A threonine at the end of a short helix, flanked by a leucine and a serine-bearing loop, marked the site on this target, a two-component system response regulator from Actinomycetes. The binder was a nanobody, numbered here sequentially along its chain. Every structure, gain and loss described below was computed, not measured.

Target sequence: MIRVQVVDDHALVREGIALILGARPDLDVVGQYASGPELLTSSVDADVVLLDLYLPGMDGLEVLRRLGPASPRVLMLTTVGRPREIREALSAGAAGFVLKDSSGDELAAAVRAAHQGVTALSPAVASALGAGGSLTPRERDVLELLGDGLSNKDIAVRLRLAERTVKVHVGNVLAKLGVTSRTQAALVARDR

Starting nanobody: EVQLQASGGGFVQPGGSLRLSCAASGSTSSIYAMGWFRQAPGKEREFVSAIFFDPEGKSYYADSVKGRFTISRDNSKNTVYLQMNSLRAEDTATYYCAPGLPRWGLRRSYYWGQGTQVTVSS

Computed backbone of the complex, before any changes:
């Protein structure tokens, strides 16, 4: 019923997604492609395209821009949900943004949502977008110093806080950004 | 409707060269790219190369042909060429061309056609 194309330069990822989605009676994977140029010169119609953000040669944002905002609906697929990349893809007309390590149920739900015209964001991606606007001023200070590579002890010295207070701020920043490690938070800080 | 005609195939020895042509006719004003695909007997159709028509347009190649094949176009015509050098037995296939077209709610219909046969053998 819903015709799906999958674009990823890694054959196992591409084949795994096709197997997972193809197990649902309402989803039909009608094409698998290793690159943007291959997709863009294909003659196969689809309702939804799952598009890897990181493709060699022609990257996923360029493919998205060439497909345009109307049809097919484009779900971006990535390993990391960086807020800058998410915002760029949505501004270019992406119907949603999901992580490659999403469950089969999450991927299928995102495909169905995109087909219905609803913006499809995995929970981790949605949290990353929302958290960036809700940080307190002190939490922003902490995030900036995480991006500079400082330890909790060094942050405590810099901001004139107790180390335990910094630990609480770091925890709140991780939660609000929807990430699980300070390395991921540091990457978010650098992409702002 | 867009119609594509691939030509220029033939017999060649390993290490030889061939040049394929793909001419587009019909409603060609919306074509923004042309691609080459190939299919050997018993194998899936695979991507070979594509060229994009925008002013910054780039050429793209499958890893298996990079450095040996060159795609080009005649800007005064809707014709694209594939120069194939250093041909190997593994390049033996039927070669097809396909257009990049907008997908704006229109059902794209494209007939791959007969393609053009390339045979590389000693």
């Amino acid at each position: 019923m819903i015709r799906v194309q999958v674009v990823d330069d890694h054959a196992l990822v591409r084949e795994g997604i096709a197997l997972i989605l193809g197990a649902r009676p309402d989803l039909d994977v009608v094409g698998q492609y290793a690159s943007g140029p291959e997709l863009l010169t294909s003659s196969v119609d689809a309702d939804v395209v799952l598009l890897d953000l990181y493709l060699p040669g022609m990257d996923g944002l360029e493919v998205l821009r060439r497909l345009g905002p109307a049809s097919p609906r484009v779900l971006m697929l990535t390993t990391v949900g960086r807020p800058r990349e998410i915002r760029e893809a949505l501004s270019a007309g992406a119907a949603g943004f999901v992580l490659k390590d999403s469950s089969g149920d999450e991927l299928a739900a995102a495909v169905r949502a995109a087909h219905q015209g609803v913006t499809a964001l995995s929970p981790a991606v949605a949290s990353a977008l929302g958290a960036g606007g809700s940080l307190t001023p002190r939490e922003r200070d902490v995030l900036e110093l995480l991006g500079d590579g400082l330890s909790n002890k060094d942050i405590a010295v810099r901001l004139r806080l107790a180390e335990r207070t910094v630990k609480v701020h770091v925890g709140n920043v991780l939660a609000k950004l929807g990430v699980t490690s300070r390395t991921q938070a540091a990457l978010v800080a650098r992409d702002r | 409707e867009v119609q594509l005609q691939a030509s220029g195939g033939g017999f060649v020895q390993p290490g030889g060269s061939l040049r394929l042509s793909c001419a587009a006719s019909g409603s060609t004003s919306s074509i923004y790219a042309m691609g080459w695909f190939r299919q050997a007997p018993g194998k899936e159709r695979e991507f070979v190369s594509a060229i994009f028509f925008d002013p910054e347009g780039k050429s793209y190649y499958a890893d298996s042909v990079k450095g040996r094949f060159t795609i080009s176009r005649d800007n005064s015509k809707n014709t694209v060429y594939l120069q194939m050098n250093s041909l190997r037995a593994e390049d033996t296939a039927t070669y097809y061309c396909a257009p990049g077209l907008p997908r704006w709610g229109l059902r794209r219909s494209y007939y791959w056609g007969q393609g053009t046969q390339v045979t590389v053998s000693s």

Initially, the binder's Phe37 rested on that threonine, Thr41, while Phe47, Phe52 and Tyr60 gathered around the target's Pro37. Each mutant was compared with the parent sequence, meaning the best design up to that point.

Pro99Ser/Gly100Tyr/Arg107Tyr ranked far worse. In the binder's CDR3, Pro99 and Gly100 had grazed the target's Leu40 and Thr41, and Arg107 had sat near the like charge of its Arg3. Any relief from that repulsion was apparently outweighed, and the mutant could not be placed reliably.

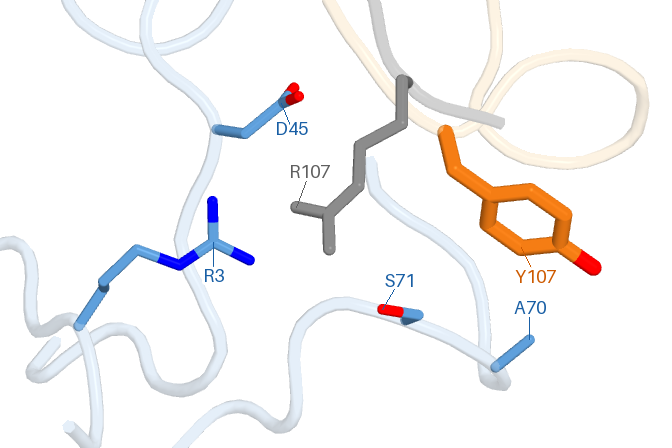
Arg107Tyr is overlaid on the earlier pose, with the old side chain gray, the new one orange, and target Arg3, Asp45, Ala70 and Ser71 blue. Throughout, dashed lines are the polar contacts of just the one model drawn; the description keeps to bonds found in a majority of the models.

Pro102Lys was predicted to strengthen binding and entered the parent sequence. Neither residue at this CDR3 position held a steady contact, and neighboring Arg103 lost its hydrogen bond to the target's Leu39 backbone. The contacts did not explain the gain, though removing proline may have let the loop relax.

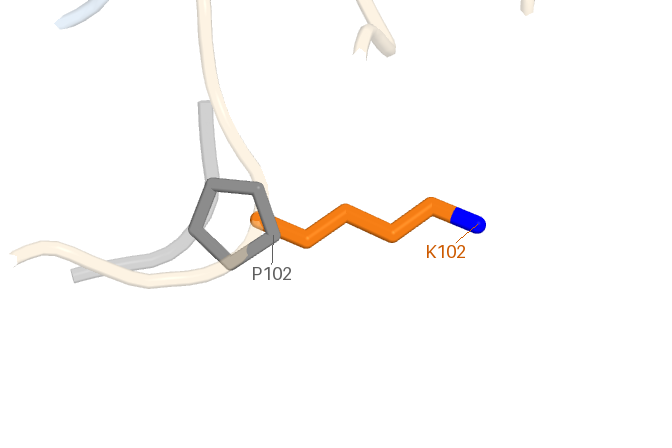
Pro102Lys is shown with no target residue near enough to draw.

Pro99Asn gave a far poorer predicted binder. Proline had only brushed the target's Leu40 and Thr41, yet without it no dependable complex emerged. Its ring may have held the base of CDR3 in shape.

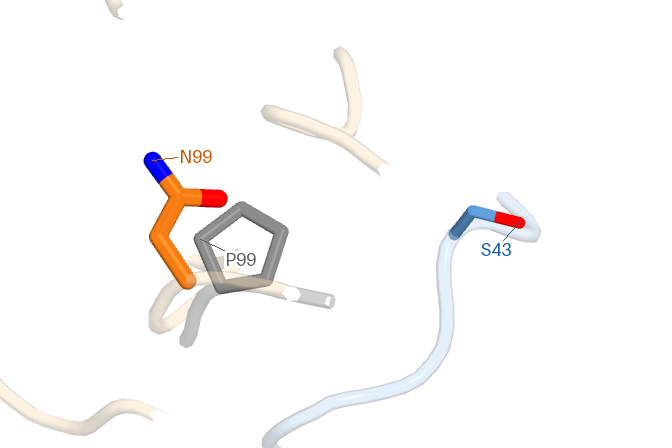
Pro99Asn appears beside target Ser43.

Tyr32Arg was predicted to bind worse. The CDR1 tyrosine had lightly touched the target's Leu40 and Arg66, whereas arginine found no lasting partner. A positive charge plausibly made a poor neighbor for a leucine and another arginine.

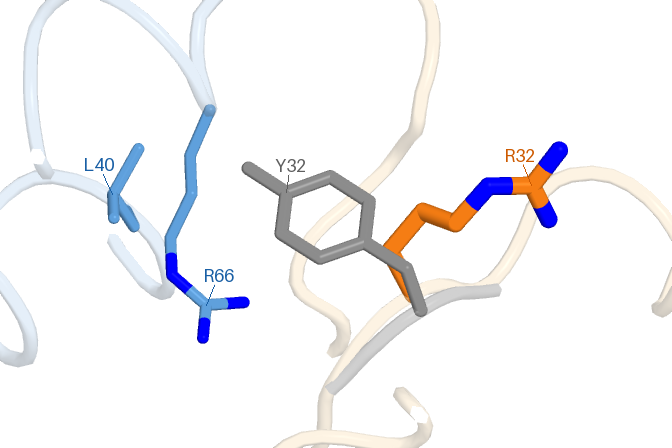
Tyr32Arg is shown with target Leu40 and Arg66.

Gly35Asn/Gly100Pro/Gly105Ile ranked far below the parent sequence, and its binding geometry was uncertain. Gly35 in CDR1 and Gly100 had both skimmed the target's Thr41, while Gly105 had no steady contact. Crowding or lost backbone freedom could have been responsible, but no substitution could be singled out.

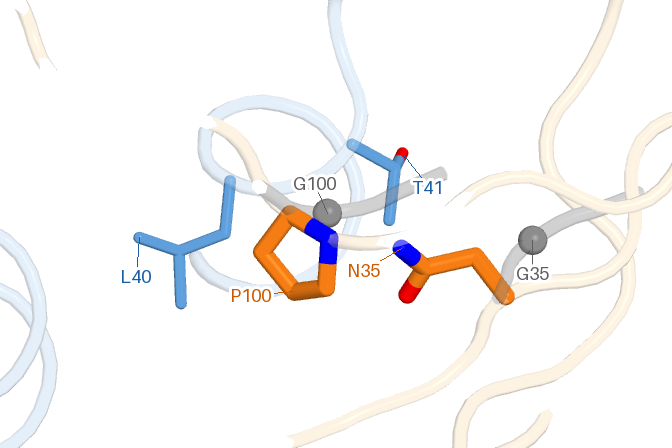
Gly35Asn and Gly100Pro appear with target Leu40 and Thr41.

Ala33Val was predicted to weaken binding greatly. This CDR1 alanine had just reached the target's Thr41, and the valine mutant found no convincing fit, suggesting little room for a branched side chain.

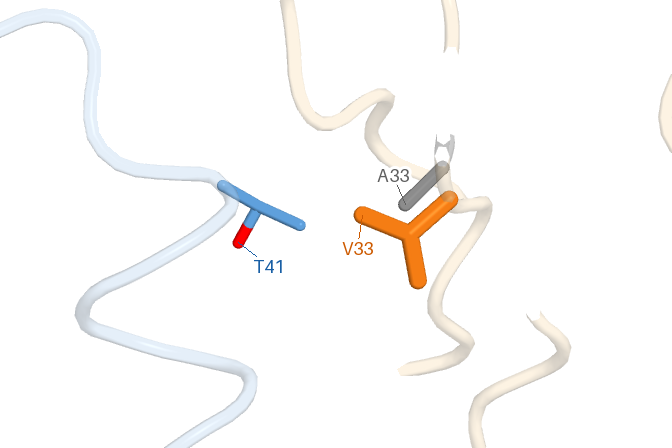
Ala33Val is shown beside target Thr41.

Pro99Gln/Gly100Phe/Trp104Tyr was a much poorer predicted binder, with no reliable placement. Besides altering the pair next to the target's Leu40 and Thr41, it removed a CDR3 tryptophan that had lain against target Ser71 and hydrogen-bonded to its backbone. The separate costs could not be resolved.

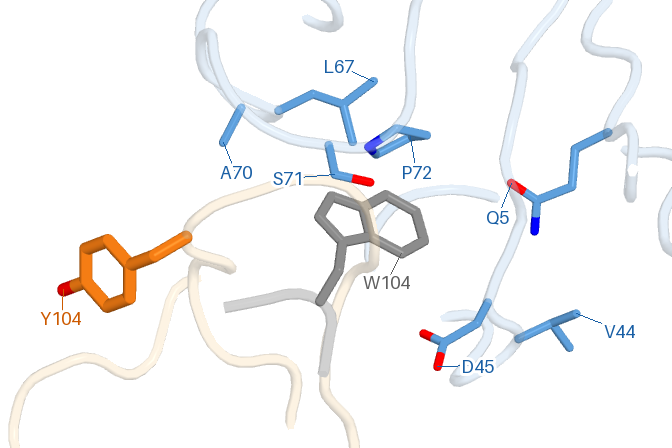
Trp104Tyr is overlaid on the earlier pose near target Gln5, Asp45, Leu67, Ser71 and Pro72.

Phe52Ala ranked far worse. The CDR2 ring had covered the target's Pro37, Leu40, Met58 and Arg66, a largely nonpolar patch. A methyl group could hardly span that surface, which probably explained why the model no longer settled on a complex.

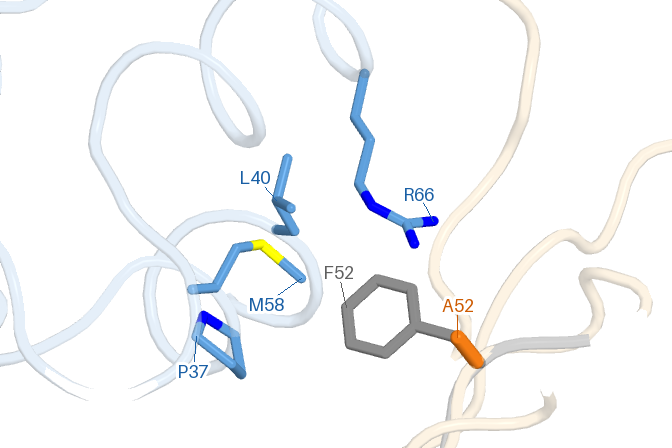
Phe52Ala is laid onto the earlier pose among target Pro37, Leu40, Met58 and Arg66.

Ala33Tyr was predicted to bind much worse. Alanine's light touch on the target's Thr41 gave way to an unresolved interface. Since valine had fared similarly, size seemed the likely limit here.

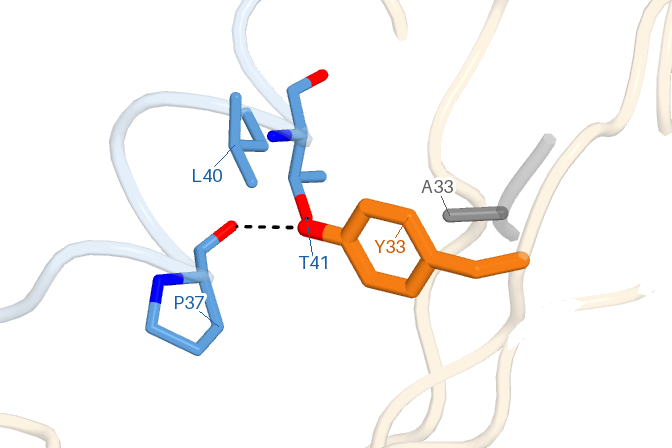
Ala33Tyr appears with target Pro37, Leu40 and Thr41.

Ala98Tyr/Gly100Leu/Arg107Leu sharply weakened predicted binding and left the docking in doubt. Ala98 and Gly100 had bordered the target's Thr41, and Arg107 by then ran loosely along its Leu39 to Asp45 stretch. Added bulk near the helix or loss of the long polar side chain may have mattered.

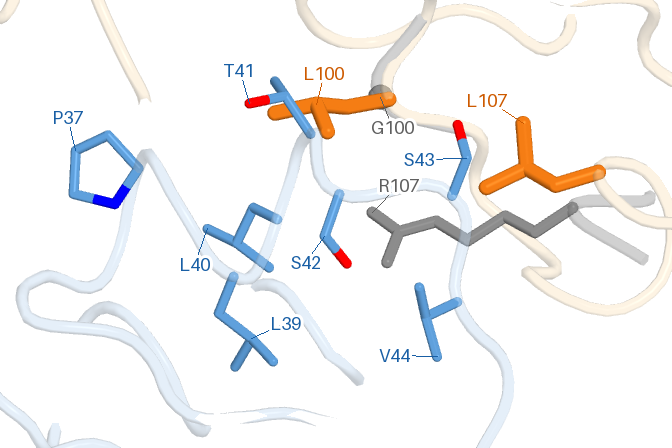
Arg107Leu and Gly100Leu are overlaid on the earlier pose along target Pro37 and Leu39 through Val44.

Tyr32Gly/Asp54Gly/Pro99Trp ranked far worse, yielding no trustworthy structure. Asp54 in CDR2 had formed a salt bridge with the target's Arg66, which glycine could not replace. Its worth stayed unclear, because substitutions at the other two positions had already been costly alone.

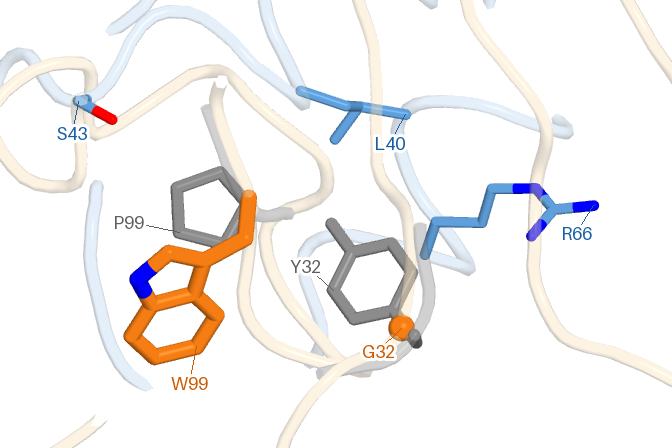
Pro99Trp and Tyr32Gly are laid onto the earlier pose with target Leu40, Ser43 and Arg66.

Tyr32Arg/Phe53Leu was a far poorer predicted binder and could not be positioned with confidence. Tyr32 had bordered the target's Leu40 and Arg66, while Phe53 in CDR2 had no persistent contact. Tyr32Arg alone had cost less, so Phe53 may have supported the binder's own loops.

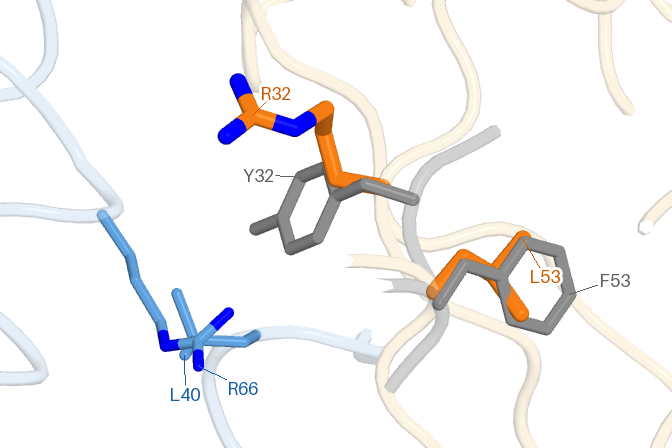
Tyr32Arg and Phe53Leu appear with target Leu40 and Arg66.

Ala50Ser was predicted to bind far worse. Both side chains at this CDR2 position grazed the target's Pro37 and Thr41, so the contacts offered no explanation. Burying a hydroxyl without a partner was one possible cause.

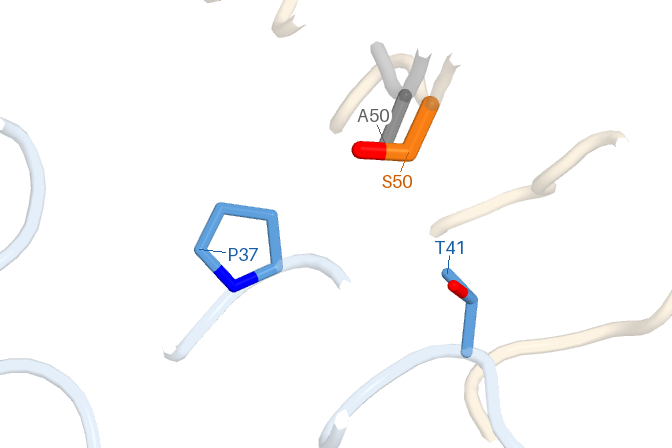
Ala50Ser is shown with target Pro37 and Thr41.

Pro99Leu/Arg108Thr ranked much worse, with no clear binding mode. Arg108 in CDR3 had made a salt bridge to the target's Asp45, which neutral threonine could not maintain. Losing the proline beside the target helix might, however, have been enough by itself.

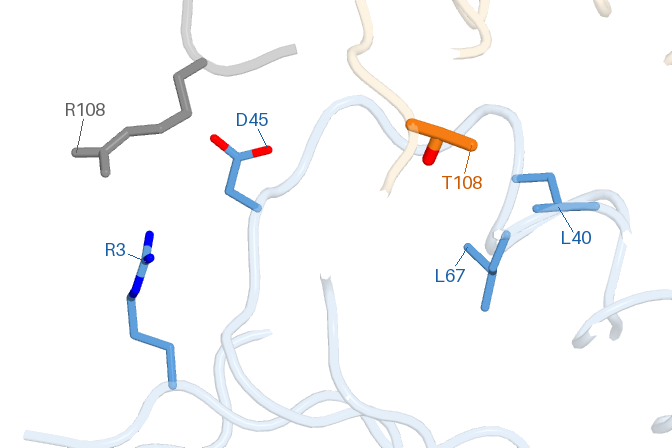
Arg108Thr is overlaid on the earlier pose with target Arg3, Leu40, Asp45 and Leu67.

Gly105Arg/Ser109Tyr was a better predicted binder, and both CDR3 substitutions joined the parent sequence. Neither original residue had engaged the target steadily, nor did Tyr109, but Arg105 now just reached its Asp45. The binder's Trp104 also gained packing against target Leu39. Charge attraction or a reseated loop could have helped, though neither substitution was tested alone.

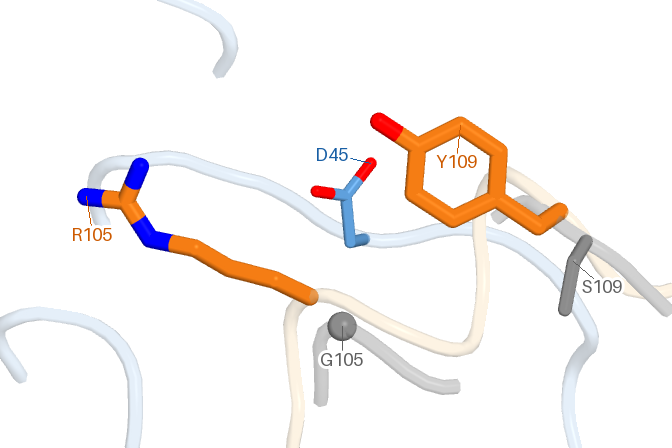
Gly105Arg and Ser109Tyr appear with target Asp45.

Lys102Arg/Trp104Ser was predicted to weaken binding. Position 102 remained without a steady contact, while serine kept none of the tryptophan's packing on the target's Leu39, Asp45, Leu67, Ser71 and Pro72. The binder's Arg107 gained a salt bridge to Asp45 but let go of the target's Leu40 backbone and Ser43, and Arg108 stopped packing against Asp45. Losing the broad indole ring seemed the likelier cause.

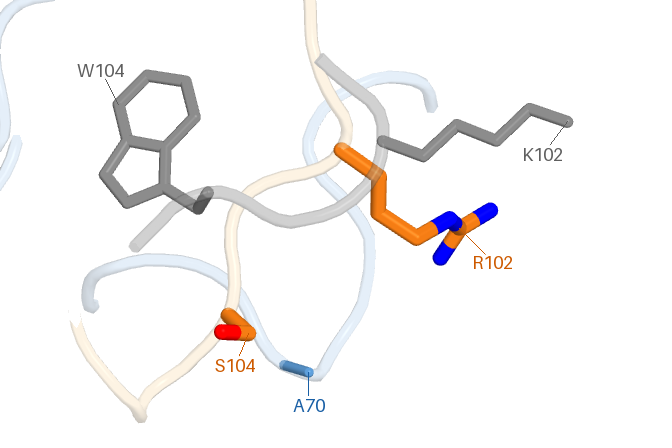
Trp104Ser and Lys102Arg are shown near target Ala70, with the old binder laid onto the new pose.

Ser30Ile/Tyr32Met/Met34Val ranked better, and all three CDR1 substitutions were carried forward. Met32 packed against the target's Leu40, which tyrosine had only brushed. Position 30 still lacked a stable contact, and position 34 still skimmed target Thr41. A flexible nonpolar side chain plausibly suited the leucine, but the credit belonged to the set.

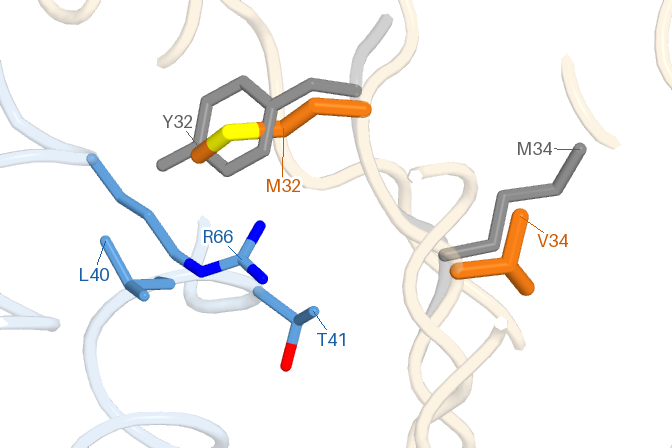
Tyr32Met and Met34Val appear with target Leu40, Thr41 and Arg66.

Gly35Asp/Arg107Lys was predicted to bind far worse and gave no credible complex. In the parent sequence, Arg107 had hydrogen-bonded to the target's Leu40 backbone and rested on Leu40 and Ser43. Lysine kept the charge but lacked the flat guanidinium group, while aspartate, like asparagine earlier, may have crowded target Thr41.

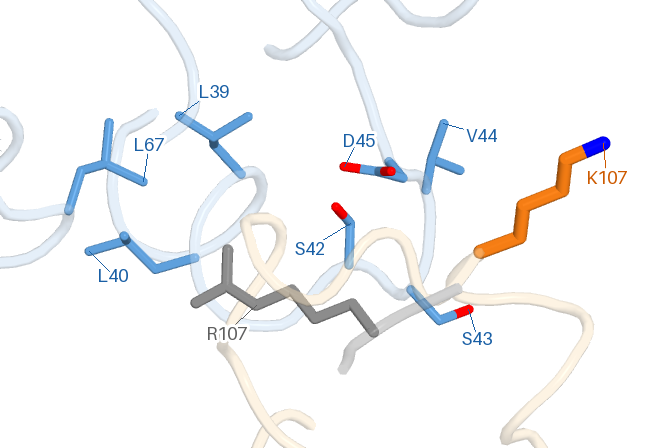
Arg107Lys is overlaid on the earlier pose near target Leu39, Leu40, Ser43 and Asp45.

The best design overall carried Ser30Ile/Tyr32Met/Met34Val/Pro102Lys/Gly105Arg/Ser109Tyr and ranked far better than the starting nanobody, with a confidently predicted interface.

Final sequence: EVQLQASGGGFVQPGGSLRLSCAASGSTSIIMAVGWFRQAPGKEREFVSAIFFDPEGKSYYADSVKGRFTISRDNSKNTVYLQMNSLRAEDTATYYCAPGLKRWRLRRYYYWGQGTQVTVSS

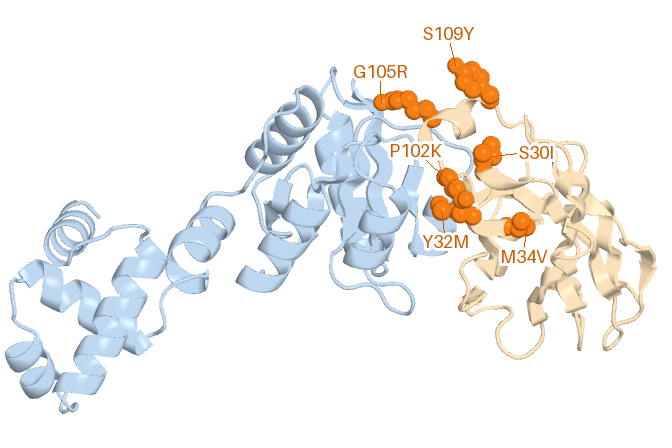
The whole final complex shows the target in pale blue, the binder in pale orange, and side chains that differ from the start as orange spheres.

For this target, the predictions favored aromatic cover around the Pro37 to Thr41 helix. The binder's Phe37 lay on Thr41, Phe47 on Pro37 and Glu38, and Phe52 and Tyr60 on Pro37 and Met58, although only Phe52 was tested. They also favored designs with nonpolar Met32 against the target's Leu40 and acidic Asp54 opposite its Arg66.

In CDR3, the preferred design set a large aromatic, Trp104, against the target's Gln5, Asp45, Leu67, Ser71 and Pro72. Arg107 held the target's Leu40 backbone, and Arg108 paired with its Asp45 despite lying near Arg3. Tyr110 and framework Trp112 covered target Ser43. Lysine was preferred to proline at 102, and Arg105 with Tyr109 helped as a pair.

The predictions argued against trimming Phe52 or Trp104, placing arginine at 32, replacing Pro99, enlarging Ala33 or adding a hydroxyl at Ala50. Gly35, Ala98 and Gly100 were changed only in combinations, but those results also favored keeping the binder's small residues around the target's Thr41 small.